Designing an antibody Fv against cold shock-like protein CspD

The target is bacterial cold shock-like protein CspD: MATGTVKWFNNAKGFGFIVPDEGGEDIFAHYSTIEMEGYRTLKAGQPVEFELHEGPKGMHAHDIKVPDASK

The starting Fv, with VH and VL each numbered sequentially: VH: EVQLVESGGGVVQPGGSLRLSCVASGFTYDIDLTNWVRQAPGKGLEWVAFVNDYGTKQYYAESVRGRFTISRDDSKNTVFLQMDSLRPEDTAIYYCAKKLVTRLSEEEVIEEIHWGQGTLVTVSS VL: QSALTQPASVSGSPGQSITISCTGTSSFNLGGYRVSWYRQHPGEAPKAIIFDASKRPSGISNRFSGSKFGNTASLTISGLQAEDEADYYCAAELNAYEQLFGGGTKVTVL

Predicted starting complex, target first:
């Protein structure tokens, strides 16, 4: 499990990038791998937890979760 | 070109078992999410099961939970649906459906949705 | 049936535009979900024609358009042609894995 902060996410396109806490290149994030109920999206500056996987075009996030900020 | 081929359907008595396969043509994608969706004769579409692209997450409709198991074998580009304790209401055409996402650049993504031809499962005495 | 309601049938003459609705219930607000549309010709597998409410996959005619407003998603077919005669299903993506399908709409070209 990895952690990072959302760099940007475009709701119309359904994807964006995460800045990993441990450094390295930005991580691709697509809405289809966001684990939440309802309309799956992210916001810039949002902390996230995810599984890091290597794809053909670089690293991408899988099983993306937004920690409960109220706690 | 992406092709999905289902197989393993047939006629079975109530309480019996079948194993469905969904074989995909070998293209590499950034995200590859697989569902089984079924359609009873003369009826609409019903979501049945989901497996993520690494096989670490599996989810099932309540109507099949505990009886069906979805899995994948990446070495064969195949997703399976093991169906146990089959009931007459499981009679349907079973479709494999995939959401495939390809990253082209930092500004462009292609999202594709593909369905196989379906395989018929008949559960009857 | 489903928490997504579609009309059982819609008909139109060649060249006309028709719209198929997909509406949630008082307890299921479709506005909070991503919606897709699938076309199924008789004896064939479903095919995606709209995803994320309004996007067309590659190879889908621009005669097909989709929208979502409030608790209703809509599929519009302009310039109706004989090959548009099929069943059409809406689907809502409830989360990362679950989909909820509407009951389907039979389109007839007169």
């Amino acid at each position: 499990m990895a952690t990072g902060t959302v760099k940007w996410f475009n709701n119309a396109k359904g994807f964006g990038f995460i800045v990993p806490d441990e450094g390295g290149e930005d991580i691709f994030a697509h809405y289809s791998t966001i684990e939440m109920e309802g309309y799956r999206t992210l916001k810039a500056g949002q902390p996230v937890e995810f599984e890091l996987h290597e794809g053909p075009k670089g690293m991408h996030a899988h099983d993306i979760k937004v920690p409960d900020a109220s706690k | 070109e992406v092709q999905l081929v289902e197989s393993g359907g047939g006629v079975v008595q109530p309480g019996g078992s079948l194993r469905l396969s969904c074989v995909a043509s070998g293209f590499t994608y950034d995200i590859d999410l697989t569902n089984w969706v079924r359609q009873a004769p003369g009826k609409g579409l019903e979501w049945v099961a989901f497996v993520n692209d690494y096989g670490t997450k599996q989810y099932y409709a309540e109507s099949v939970r505990g009886r069906f198991t979805i899995s994948r074998d990446d070495s064969k580009n195949t997703v399976f649906l093991q169906m146990d304790s089959l009931r007459p209401e499981d009679t349907a055409i079973y479709y494999c459906a995939k959401k495939l996402v390809t990253r082209l650049s930092e500004e462009e993504v292609i999202e594709e949705i593909h369905w196989g031809q379906g395989t018929l499962v008949t559960v009857s005495s | 049936q489903s928490a997504l309601t579609q009309p059982a049938s819609v008909s139109g003459s060649p060249g006309q535009s028709i719209t198929i609705s997909c509406t949630g219930t008082s307890s299921f607000n479709l506005g909070g979900y991503r919606v897709s549309w699938y076309r199924q010709h008789p004896g064939e597998a479903p095919k995606a024609i709209i995803f994320d409410a309004s996007k067309r996959p590659s190879g889908i005619s621009n005669r097909f358009s989709g929208s979502k407003f409030g608790n209703t998603a809509s599929l519009t077919i302009s310039g109706l042609q004989a090959e548009d005669e099929a069943d059409y299903y809406c689907a809502a993506e409830l989360n990362a894995y679950e989909q909820l399908f509407g009951g389907g709409t039979k389109v007839t070209v007169l």

Nothing here is measured in a lab: every structure and every effect is a computed prediction.

Trial 1. VH Y54 rests against target H53 and H62. Should VH Y54T bind more tightly than the baseline, the best design so far? Prediction: no, binding is essentially unchanged, so the starting design remains the baseline. Threonine only grazes both histidines, suggesting that the tyrosine ring contributes little.

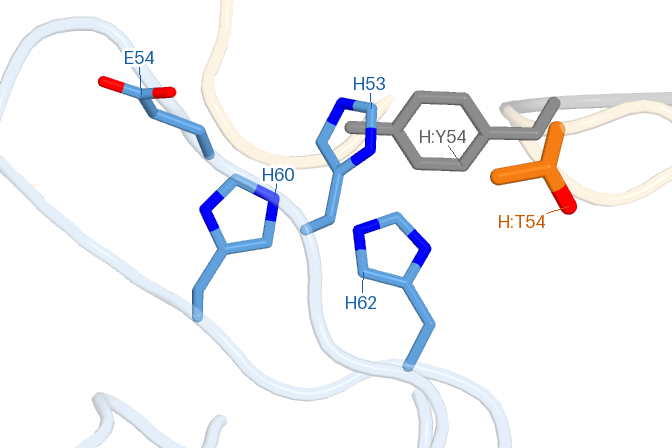
VH Y54T near target H53 and H62, with the old side chain gray, the new one orange and target residues blue. Each close-up shows one of several predicted models, with close polar atoms joined by dashes; a bond that most other predictions lack is treated as absent in the text.

Trial 2. VL R34 lies against target Y31 and Y39 and hydrogen-bonds to Y39 and the R40 backbone. Would one anticipate weaker binding from VL R34T? Prediction: yes, much weaker. Threonine hardly reaches Y39, and VL N95 loses its backbone bond to target R40. Arginine's length and hydrogen-bond donors probably anchor this loop.

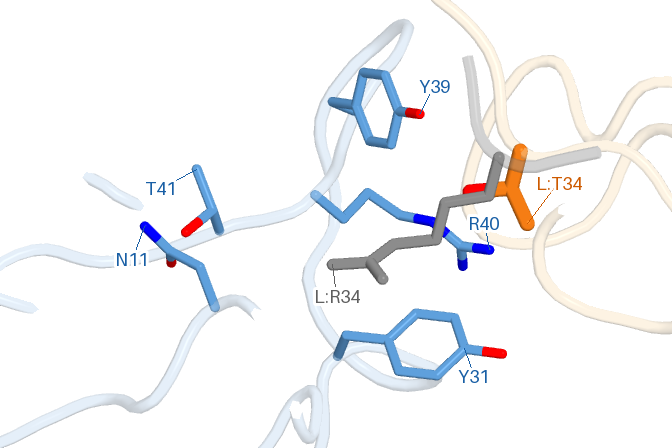
VL R34T near target Y31, Y39 and R40.

Trial 3. VH Y54 contacts target H53 and H62, and VH V101 meets H30. VH R103 lies along target F17, F28 and K57, bonding to the K57 backbone. True or false: together, VH Y54D, V101E and R103G barely change predicted binding. Prediction: false; it deteriorates sharply. VH E101 bonds to target H30, but the other two contacts fade and the pose shifts. Uncovering the phenylalanines is one plausible cost.

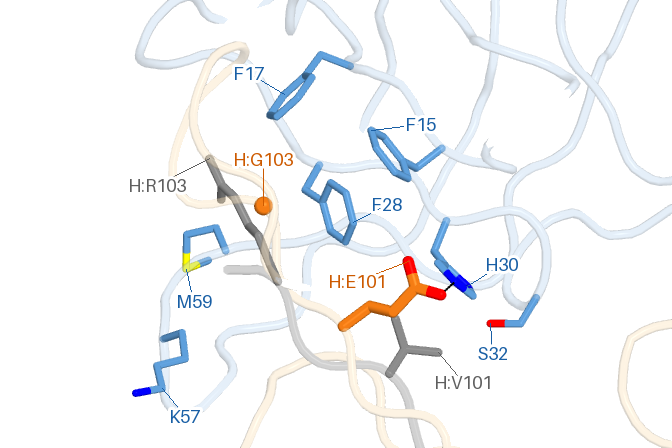
VH R103G and V101E near target F17, F28, H30 and K57.

Trial 4. Besides VH R103 on the target's phenylalanines, VL K55 bonds to the target A12 backbone, and VL N95 to E37 and R40. Should VH R103P with VL K55I and N95S bind more tightly? Prediction: no, binding is weaker. Proline keeps target F28 and K57 but leaves F17. All three positions lose their hydrogen bonds, so any could be responsible.

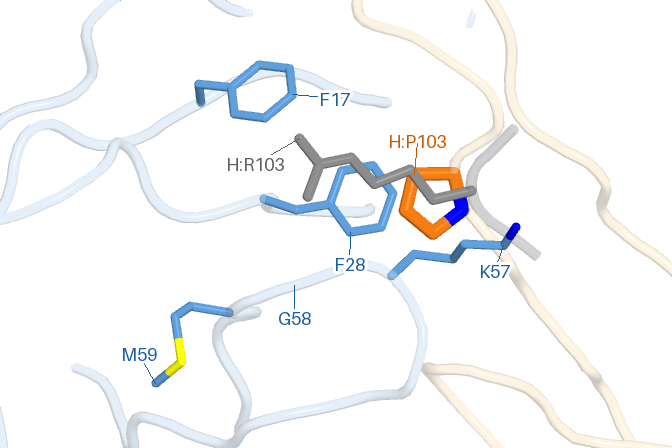
VH R103P near target F17, F28 and K57.

Trial 5. VH Y29 skims target P56, VH D53 bonds to H62, and VL Y33 covers G38. Would one anticipate weaker binding from VH Y29F and D53N with VL Y33N? Prediction: yes, weaker. Phenylalanine still skims P56, but VH N53 has no stable contact and VL N33 only brushes target G38 and Y39. Either loss might matter.

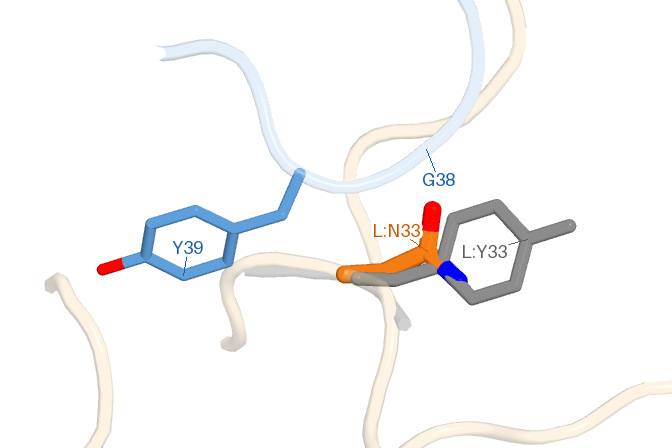
VL Y33N near target G38 and Y39.

Trial 6. VH L33 touches target S32, VH K57 forms a salt bridge with E35 and meets D63, and the VH E107 backbone bonds to K13. True or false: VH L33Y, K57Q and E107R barely change predicted binding. Prediction: false; it falls steeply. Tyrosine contacts target T33 instead, glutamine bonds to E35 without a charge, and arginine keeps the backbone bond. The lost salt bridge may contribute, though nothing isolates it.

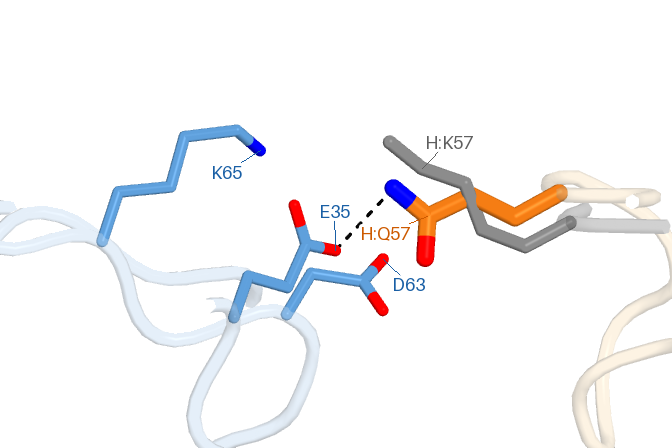
VH K57Q near target E35, D63 and K65.

Trial 7. VH L33 touches target S32, while VH L100 and I110 make no lasting target contact. Should VH L33E, L100G and I110T bind more tightly? Prediction: no, binding is far weaker. Glutamate still meets S32, so the contacts explain little. Replacing three hydrophobic side chains may unsettle the binder's own loops.

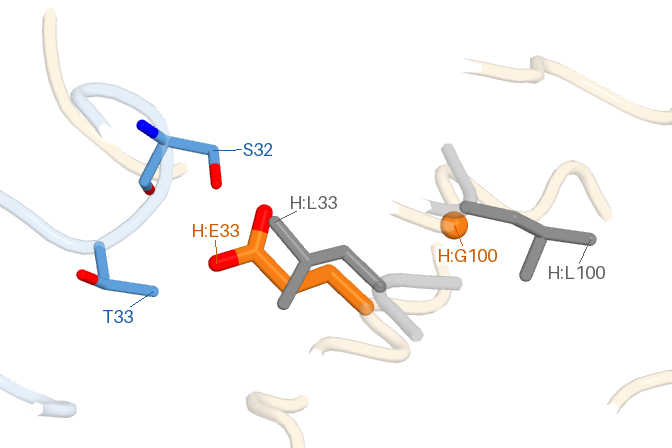
VH L33E and L100G near target S32 and T33.

Trial 8. VL D52 sits just within reach of target A12 and Y39. Would one anticipate weaker binding from VL D52I? Prediction: yes, weaker. Isoleucine settles against target Y31, while VH E111 trades Y31 for H30 and VL K55 loses its bond to A12. The new hydrophobic contact seems to disrupt useful polar ones.

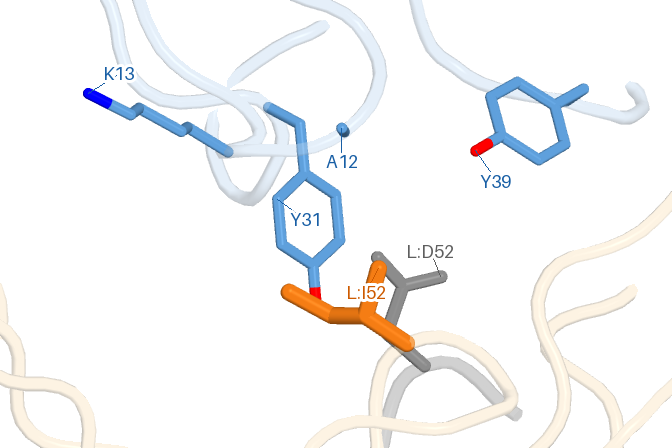
VL D52I near target A12, Y31 and Y39.

Trial 9. VH Y29 skims target P56, VH I31 leans on H30 and T33, and VH Y54 on H53 and H62. True or false: VH Y29W, I31D and Y54A barely change predicted binding. Prediction: false; it deteriorates greatly. Tryptophan and alanine make no stable contact, and aspartate bonds to target H62 as VH D53 lets go. Since threonine is tolerated at VH 54, losing isoleucine is a reasonable but unproven suspect.

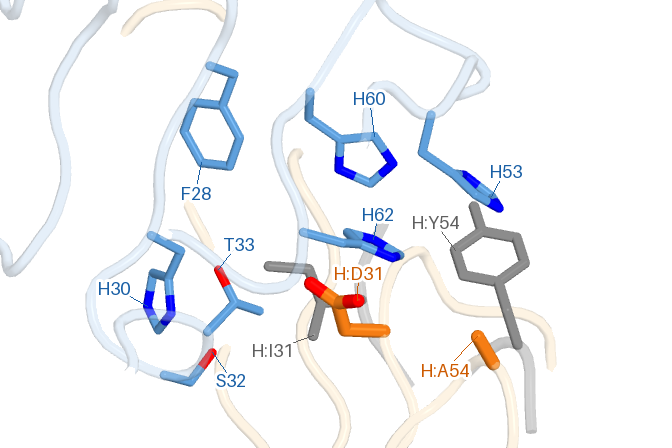
VH I31D and Y54A near target H30, T33, H53 and H62.

Trial 10. VL R34 holds target Y31, Y39 and R40, VL N95 bonds to E37 and R40, and VL A96 touches E35. Should VL R34S, N95Y and A96L bind more tightly? Prediction: no, binding is much weaker. Tyrosine spreads over target E35 to E37 without those bonds, while serine and leucine make only glancing contact. As in trial 2, shortening VL R34 could be enough.

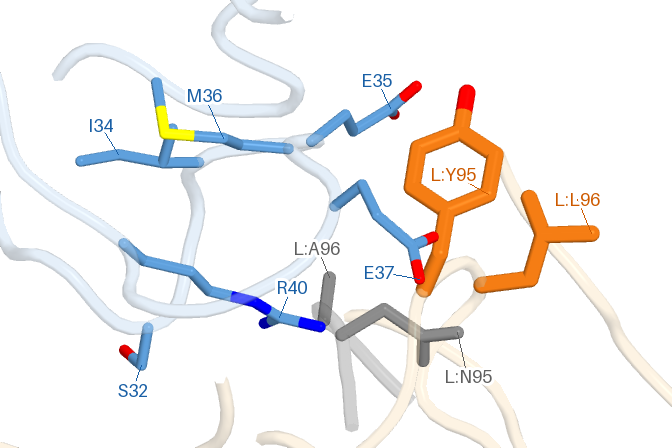
VL N95Y and A96L near target E35, M36, E37 and R40.

Trial 11. VH D53 bonds to target H62, VH Y54 contacts H53 and H62, and VH E106 meets F17. Would one anticipate weaker binding from VH D53S, Y54L and E106D? Prediction: no, better binding, and all three enter the baseline. Leucine reaches target E51 as well as both histidines, aspartate keeps F17, and serine gives up the H62 bond, which thus appears dispensable. Leucine may fit better, but the credit cannot be divided.

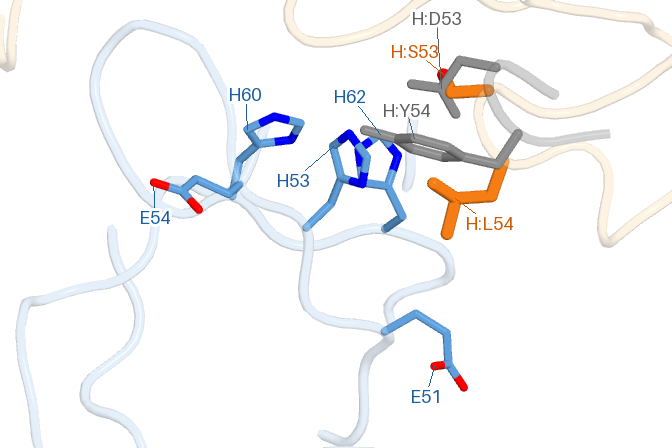
VH Y54L and D53S near target E51, H53 and H62.

Trial 12. VH V101 rests on target H30. True or false: VH V101P barely changes predicted binding. Prediction: false; it drops sharply. Proline still meets H30, but bonds from VH K99 to target Y31 and from VH N52 to D63 disappear, while VL gains contacts. Proline's constrained backbone probably reshapes CDR-H3.

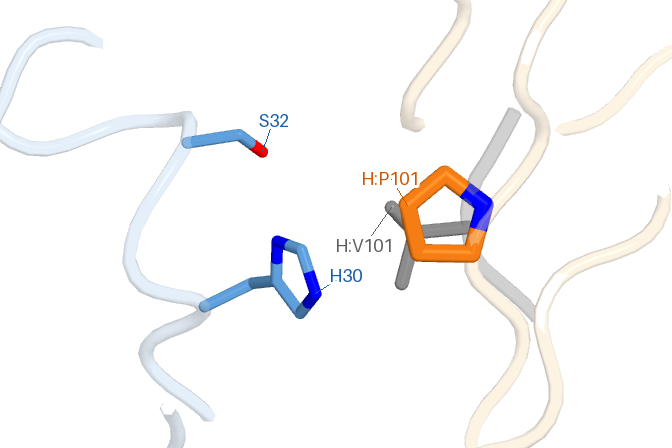
VH V101P near target H30 and S32.

Trial 13. VH D30 now touches target H60 and bonds through its backbone to H60 and H62. Should VH D30P bind more tightly? Prediction: yes, and it joins the baseline. Proline nestles against target G55, P56 and H60 and keeps the backbone bond to H62. Its ring probably suits this small surface and may steady CDR-H1.

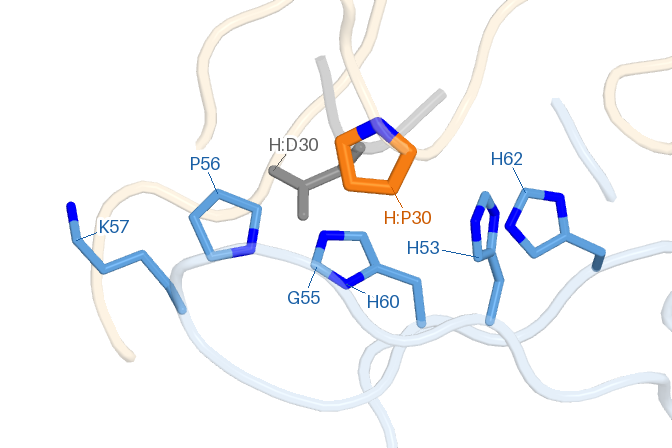
VH D30P near target G55, P56, H60 and H62.

Trial 14. VH L54 now contacts target E51, VH K99 bonds to Y31, and VH E107 brushes K13 and F15. Would one anticipate weaker binding from VH L54Y, K99E and E107Y? Prediction: yes, far weaker. No reliable binding arrangement emerges, so new contacts cannot be read. Tyrosine at VH 54 is compatible with the starting design, which casts more suspicion on the two CDR-H3 mutations.

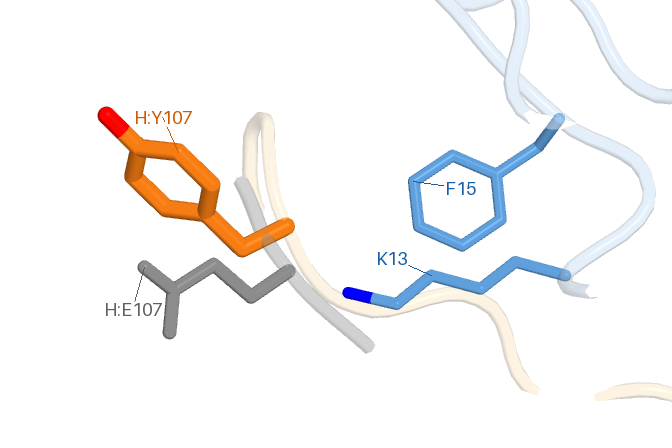
VH E107Y, overlaid on the baseline pose, near target K13 and F15.

Trial 15. VL N95 bonds to target E37 and, through its backbone, to R40. True or false: VL N95H barely changes predicted binding. Prediction: false; it deteriorates greatly. Histidine still touches E37 but makes neither bond. Asparagine's compact amide seems to fit this loop in a way that serine, tyrosine and histidine do not.

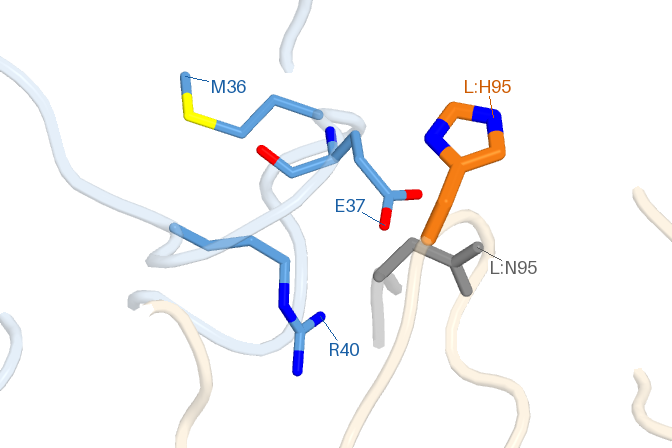
VL N95H near target M36, E37 and R40.

Trial 16. VL L94 shares a backbone-to-backbone hydrogen bond with target G38. Should VL L94V bind more tightly? Prediction: no, binding is weaker. That bond disappears, and neighboring VL N95 releases target E37. Valine branches close to the backbone and may distort CDR-L3.

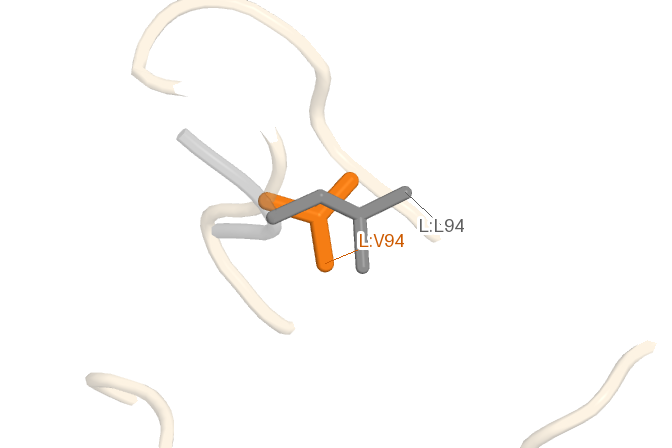
VL L94V, with no target residue close enough to draw.

Trial 17. VH I31 now lies against target T33, H60 and H62, VH K99 bonds to Y31, and VL N95 to E37 and R40. Would one anticipate weaker binding from VH I31S and K99M with VL N95V? Prediction: yes, much weaker. Serine makes only faint contact, while methionine and valine touch the target without the hydrogen bonds. Trial 15 suggests that losing the asparagine could suffice.

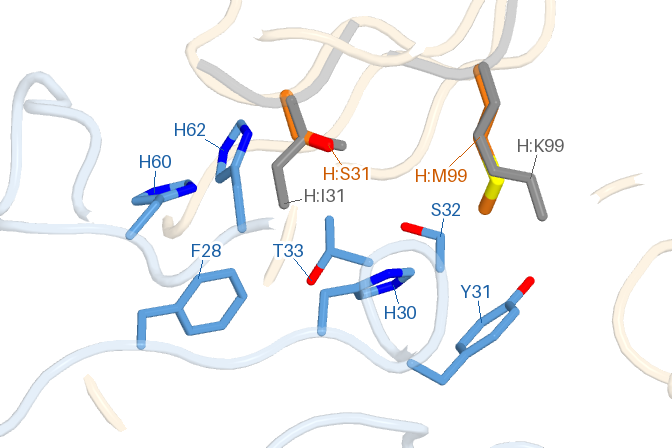
VH I31S and K99M near target Y31, T33, H60 and H62.

The best design comes from trial 13, carries VH D30P, D53S, Y54L and E106D, and is predicted to bind better than the start: VH: EVQLVESGGGVVQPGGSLRLSCVASGFTYPIDLTNWVRQAPGKGLEWVAFVNSLGTKQYYAESVRGRFTISRDDSKNTVFLQMDSLRPEDTAIYYCAKKLVTRLSDEEVIEEIHWGQGTLVTVSS VL: QSALTQPASVSGSPGQSITISCTGTSSFNLGGYRVSWYRQHPGEAPKAIIFDASKRPSGISNRFSGSKFGNTASLTISGLQAEDEADYYCAAELNAYEQLFGGGTKVTVL

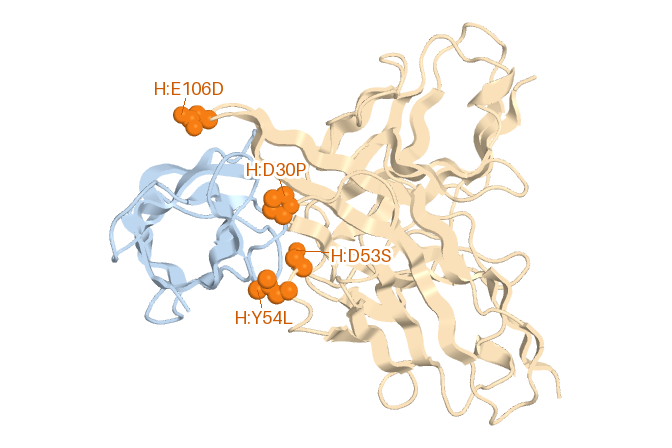
The final complex, with the target pale blue, the binder pale orange and the mutated side chains as orange spheres.

What does CspD want from a binder? The predictions favor precise hydrogen bonding along the target loop from E37 to R40. This calls for long arginine at VL 34, compact asparagine at VL 95 and leucine at VL 94, with VL E93 forming a salt bridge to R40. They also favor proline at VH 30, against target G55, P56 and H60, and valine at VH 101, against H30.

Combined mutations give less certain support to hydrophobic VH I31 and L54, to VH R103 over target F17 and F28, to positively charged VH K57 beside E35, and to VH K99 as a hydrogen-bond donor for Y31. The predictions argue against shortening VL R34, placing proline at VH 101, or trading polar bonds for mere contact, as at VL 52 and 95.